# Antibody variants against a Prochlorococcus Trp-rich protein

The target is the TIGR02450 family Trp-rich protein from Prochlorococcus.

Target sequence: MKWPPTLCWTAPKTINGNRHFQVKAYGGKNEDRWVDIFPTKNKKDIKRISWAKLKSEWTTGWLRLPKDKV

Starting antibody Fv, numbered sequentially along each chain: VH: QVQLQQSGPRLVRPSQTLSLTCAISGDSIDTDDGADSWIRQSPSRGLEWLGRTYANPGGDNDYAVSVKSRITVNPDTSRNQFTLQLNSVTPEDTALYYCARPPGGFVAAWRFVFEYWGQGTLVTVSS VL: QSALTQPASVSGSPGQSITISCTGTSSNVGFVDYVNWYQQHPDKAPKVLLYEVDKRFSGVSSRFSGSKSGNTASLTISGLQAEDQADYHCSSVDPSELIVFGGGTKLTVL

All structures and binding effects described here come from computation rather than measurement.

## 1. Heavy-chain Phe112

Heavy-chain Phe112, in CDR-H3, rests against target Leu7. With isoleucine in its place, is the antibody expected to hold the target any differently?

Prediction: Yes, it loses some hold, so the starting design remains the parent. No reliable pose emerges. The flat ring may cover Leu7 better than a smaller, branched side chain.

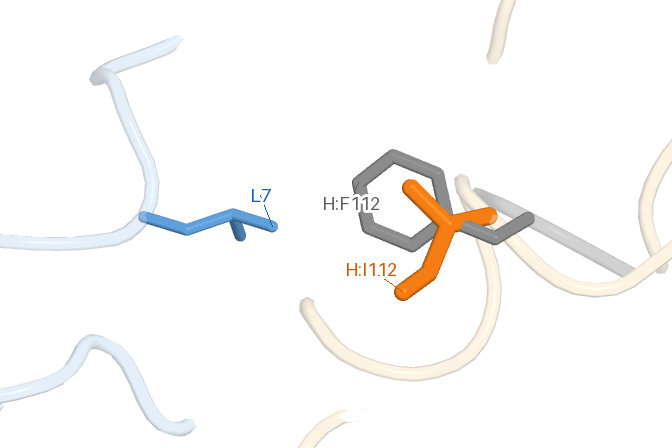
Isoleucine (orange) in place of heavy-chain Phe112 (gray), with target Leu7 (blue). The close-ups each come from a single predicted structure, whose polar contacts are dashed; some don't hold up in repeat predictions, and the text doesn't count them.

## 2. Heavy-chain Arg111

In CDR-H3, heavy-chain Arg111 hydrogen-bonds to the target's Pro5 backbone and to Tyr26, which it also lies against. Is the predicted effect on affinity of glycine in its place positive, negative or null?

Prediction: Strongly negative, and the parent stays. The bound arrangement is uncertain, but glycine has no side chain to supply those contacts, which probably explains the loss.

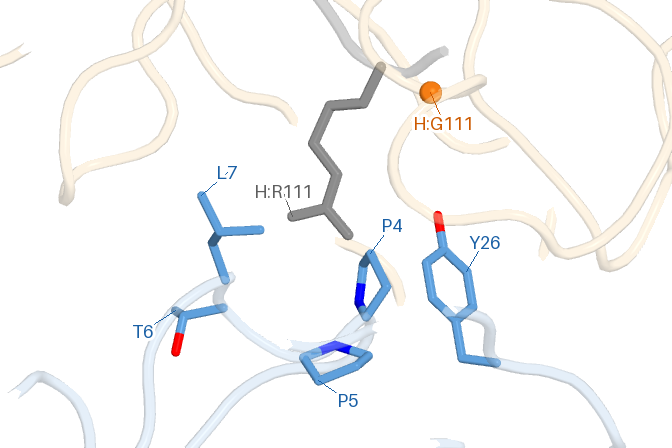
Glycine in place of heavy-chain Arg111, with target Pro5 and Tyr26.

## 3. Heavy-chain Arg111

Glutamate in place of heavy-chain Arg111 reverses the charge beside target Pro5 and Tyr26. Where does this variant stand relative to the parent in predicted binding?

Prediction: Far behind, and it is set aside. It has no dependable pose. Glutamate is shorter and normally only accepts hydrogen bonds, so it likely cannot engage the Pro5 carbonyl.

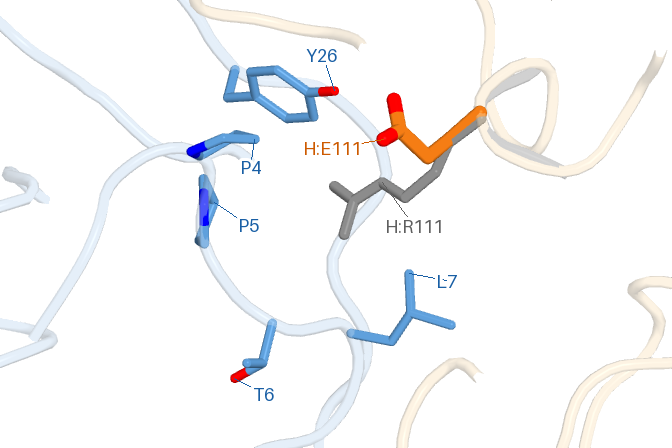
Glutamate in place of heavy-chain Arg111, overlaid on the parent's pose near target Pro5 and Tyr26.

## 4. Light-chain Asp33

Light-chain Asp33, in CDR-L1, forms a salt bridge with target Lys43. Would methionine in its place help or hurt the modelled interaction?

Prediction: It hurts, so aspartate stays. The variant cannot be placed with confidence. Losing the charge pair is the likely cause, since methionine is neutral.

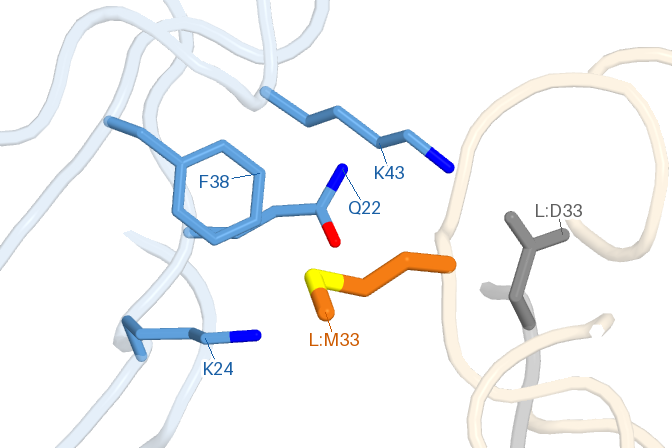
Methionine in place of light-chain Asp33, with target Gln22, Lys24, Phe38 and Lys43.

## 5. Heavy-chain Arg111

Heavy-chain Arg111 both packs against target Tyr26 and makes hydrogen bonds. Does phenylalanine in its place improve predicted binding, or is it a liability?

Prediction: It is a serious liability, and the parent stands. No trustworthy pose results. A ring could in principle meet Tyr26, but bulk apparently cannot replace arginine's polar contacts.

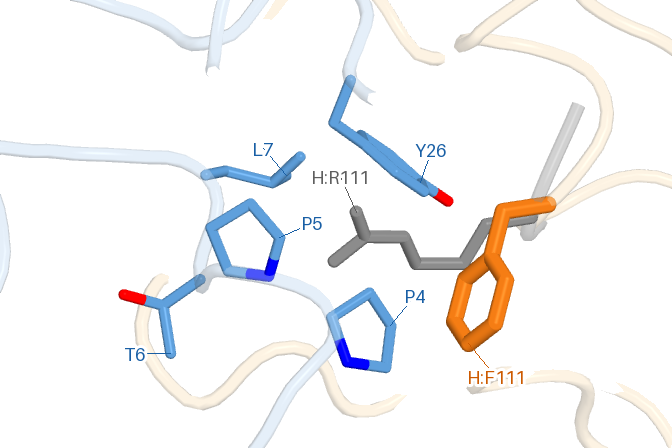
Phenylalanine in place of heavy-chain Arg111, overlaid on the parent's pose near target Pro5 and Tyr26.

## 6. Light-chain Phe31

Light-chain Phe31, in CDR-L1, sits against target Cys8 and Trp62. Is tyrosine in its place likely to harm binding?

Prediction: Yes, likely harmful, so phenylalanine is kept. Tyrosine touches the same residues, while heavy-chain Asp62 loses its salt bridge to target Lys2. The hydroxyl may suit this nonpolar patch poorly, though the contacts do not settle the cause.

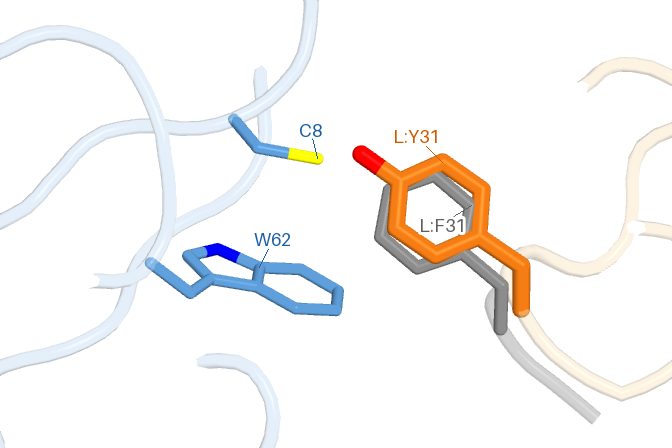
Tyrosine in place of light-chain Phe31, with target Cys8 and Trp62.

## 7. Heavy-chain Asp60

Heavy-chain Asp60, in CDR-H2, lies against target Lys2 and makes a backbone hydrogen bond to it. With serine in place of Asp60, does the predicted hold change?

Prediction: Yes, it holds on better, and this variant becomes the parent. Serine only grazes Lys2. Heavy-chain Asp33 gains a backbone hydrogen bond to target Tyr26, while heavy-chain Asp62 loses its bridge to Lys2 and light-chain Val32 eases off target Trp62. The interface may settle more comfortably, but these mixed changes give no clear explanation.

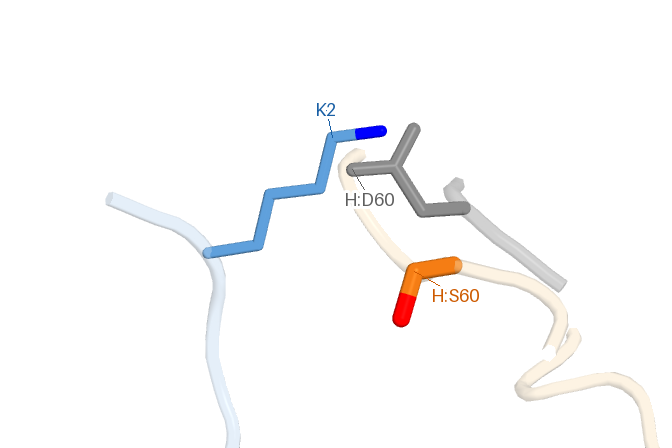
Serine in place of heavy-chain Asp60, with target Lys2.

## 8. Heavy-chain Arg111

In the new parent, heavy-chain Arg111 still engages target Pro5 and Tyr26. Is the computed effect of glutamate in its place positive, negative or null here?

Prediction: Strongly negative again, and arginine stays. The pose is unresolved. Heavy-chain Ser60 apparently does not relieve the need for arginine's contacts.

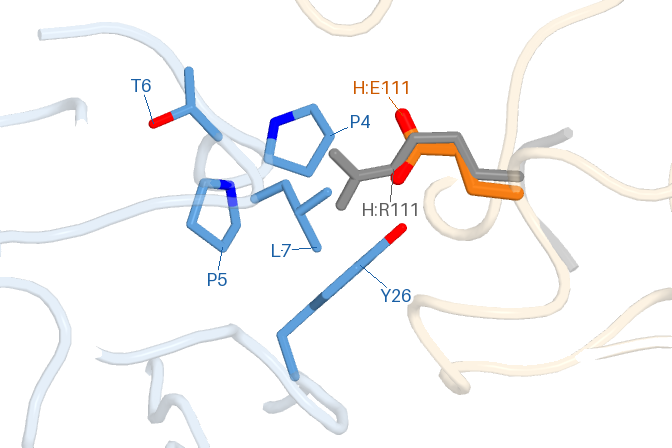
Glutamate in place of heavy-chain Arg111, with target Pro5, Leu7 and Tyr26.

## 9. Light-chain Val32

Light-chain Val32, in CDR-L1, now just brushes target Gln22 and Trp62. With glutamine in its place, where does predicted binding stand?

Prediction: Far behind the parent, which is retained. No convincing pose appears, and valine's faint contacts do not explain so large a drop. It may help shape the loop.

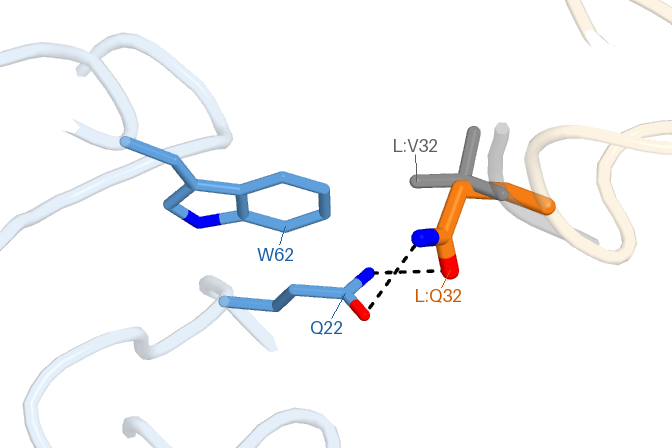
Glutamine in place of light-chain Val32, with target Gln22 and Trp62.

## 10. Heavy-chain Gly59

Heavy-chain Gly59, in CDR-H2, makes glancing contact with target Lys2. Would tyrosine in its place help or hurt the modelled interaction?

Prediction: It hurts badly, so glycine stays. The variant's placement is uncertain. A large ring might crowd the target's N-terminus, or the loop might need glycine's backbone freedom.

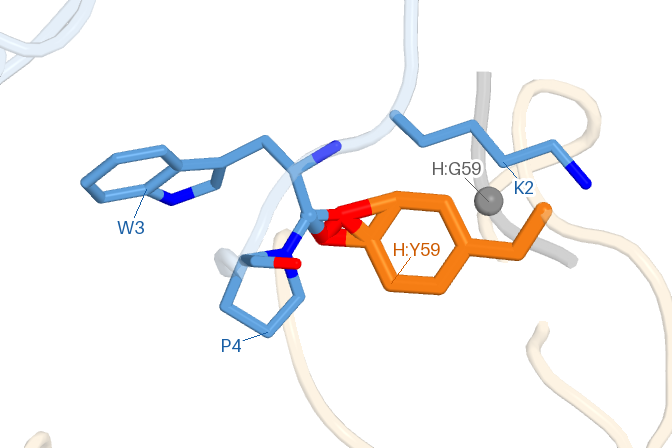
Tyrosine in place of heavy-chain Gly59, with target Lys2, Trp3 and Pro4.

## 11. Heavy-chain Asp33

Heavy-chain Asp33, in CDR-H1, makes a backbone hydrogen bond to target Tyr26. Does glycine in place of Asp33 improve predicted binding, or is it a liability?

Prediction: It improves binding, and the swap is carried forward. The hydrogen bond disappears, leaving light contact with target Trp3, Pro4 and Tyr26. Removing a charge beside these largely nonpolar rings may outweigh the lost bond.

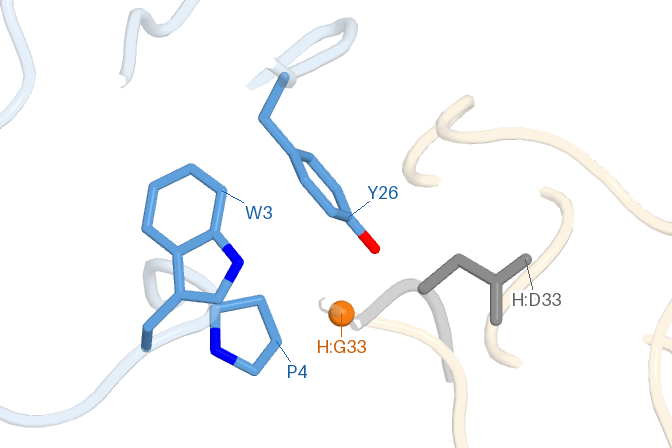
Glycine in place of heavy-chain Asp33, with target Trp3, Pro4 and Tyr26.

## 12. Heavy-chain Phe106

Heavy-chain Phe106, in CDR-H3, leans on target Tyr26, and their backbones share a hydrogen bond. Is glycine in place of Phe106 likely to harm binding?

Prediction: No, likely beneficial, and this variant becomes the parent. The packing goes but the backbone bond survives. Glycine may let the two backbones meet with less strain.

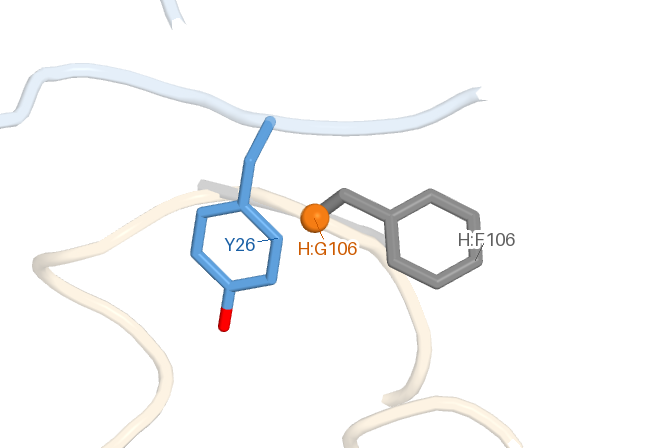
Glycine in place of heavy-chain Phe106, with target Tyr26.

## 13. Heavy-chain Gly106

Heavy-chain Gly106 meets target Tyr26 backbone to backbone. With leucine in place of Gly106, is the antibody expected to hold on any differently?

Prediction: Yes, its hold weakens, so glycine remains. Leucine keeps the bond and restores packing against Tyr26, and heavy-chain Asp32 gains a hydrogen bond to target Trp3. These gains do not explain the decline. As with phenylalanine, bulk here may strain the loop.

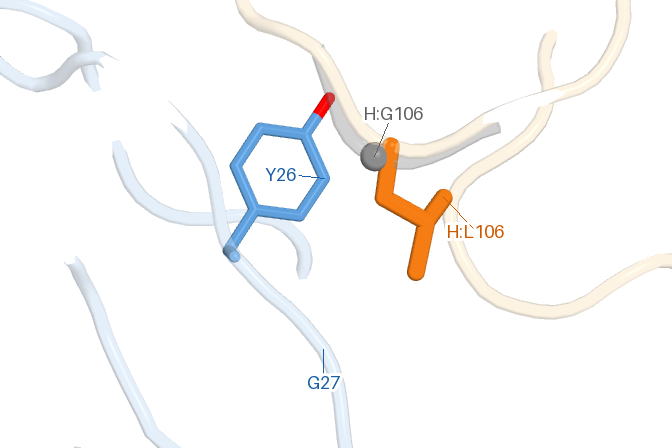
Leucine in place of heavy-chain Gly106, with target Tyr26 and Gly27.

## 14. Heavy-chain Ala108

Heavy-chain Ala108, in CDR-H3, nestles against target strand residues Val23 and Lys24, sharing a backbone hydrogen bond with the latter. Is the predicted effect of aspartate in place of Ala108 positive, negative or null?

Prediction: Strongly negative, and alanine is kept. Aspartate loses that bond and only skims target Lys24 and Ala25, although heavy-chain Gly33 gains a backbone hydrogen bond to target Tyr26. A larger, charged group probably prevents close approach to the strand, despite the nearby lysine.

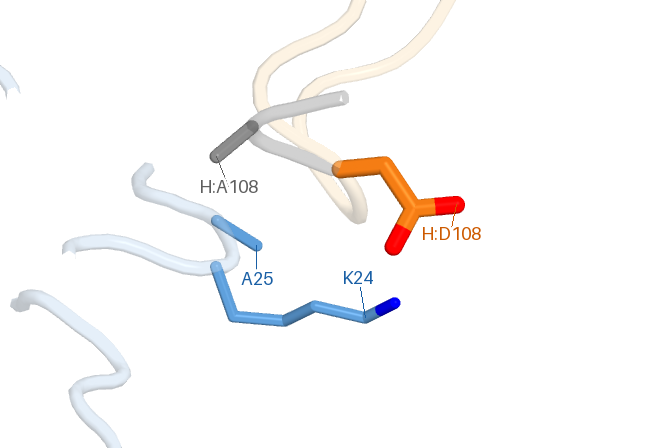
Aspartate in place of heavy-chain Ala108 near target Lys24 and Ala25, with the parent overlaid on the variant's pose.

## 15. Heavy-chain Asn56

Heavy-chain Asn56, in CDR-H2, hydrogen-bonds to the backbone of target Trp3. With serine in its place, where does predicted binding stand?

Prediction: About level with the parent, which is kept. Serine makes no lasting target contact, suggesting that asparagine's bond contributes little overall.

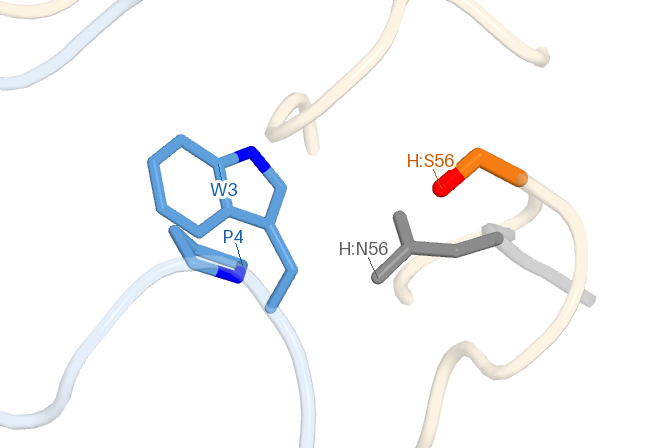
Serine in place of heavy-chain Asn56, with target Trp3 and Pro4.

## 16. Heavy-chain Arg111

Glutamine in place of heavy-chain Arg111 puts a neutral amide where arginine bonds to target Pro5 and Tyr26. Would this help or hurt the modelled interaction?

Prediction: It hurts greatly, and the parent stays. Glutamine makes neither hydrogen bond and scarcely reaches target Pro4, Leu7 and Tyr26. Taken with glycine, glutamate and phenylalanine, this suggests the site needs arginine's length and its charged, hydrogen-donating tip.

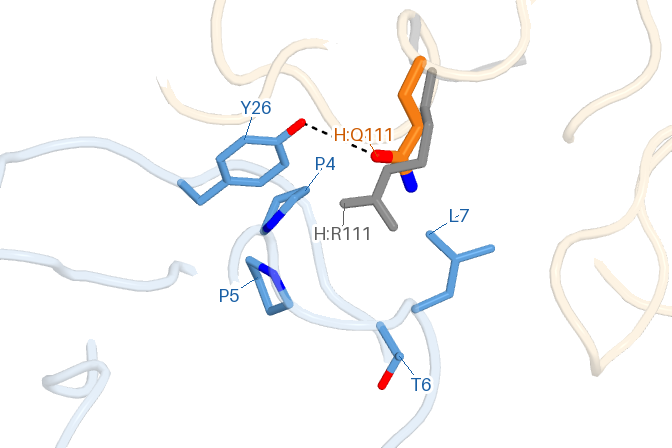
Glutamine in place of heavy-chain Arg111, with target Pro4, Pro5, Leu7 and Tyr26.

## What this target wants from a binder

The best design overall is variant 12, predicted to bind far better than the start and modelled with a confident interface. Its heavy chain carries glycine in place of Asp33, serine in place of Asp60 and glycine in place of Phe106.

Final sequence: VH: QVQLQQSGPRLVRPSQTLSLTCAISGDSIDTDGGADSWIRQSPSRGLEWLGRTYANPGGSNDYAVSVKSRITVNPDTSRNQFTLQLNSVTPEDTALYYCARPPGGGVAAWRFVFEYWGQGTLVTVSS VL: QSALTQPASVSGSPGQSITISCTGTSSNVGFVDYVNWYQQHPDKAPKVLLYEVDKRFSGVSSRFSGSKSGNTASLTISGLQAEDQADYHCSSVDPSELIVFGGGTKLTVL

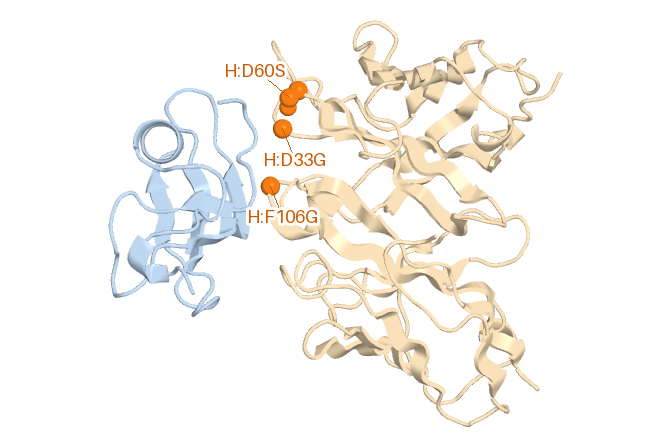
The final complex, with the target pale blue, the antibody pale orange and the changed side chains as orange spheres.

The predictions favor an interface centered on CDR-H3. Heavy-chain Arg111 links target Pro5 and Tyr26, and heavy-chain Phe112 covers target Leu7. Small residues, heavy-chain Gly106 and Ala108, pair with the target's backbone at Tyr26 and Lys24. On the light chain, the predictions favor Phe31 against target Cys8 and Trp62, compact Val32, and acidic Asp33 opposite target Lys43.

Other modelled contacts remain untested by swaps. Heavy-chain Tyr54 meets target Pro4, light-chain Tyr34 and Glu97 touch target Leu7, and heavy-chain Asp32 pairs with target Arg33 rather than its initial partner, Lys29.

The predictions argue against replacing heavy-chain Arg111, adding bulk at heavy-chain 59 or 106, using aspartate at heavy-chain 33, 60 or 108, and making light-chain 31 or 32 more polar. Each retained swap shrinks a side chain and gives up a contact, so more contact alone does not mean better predicted binding.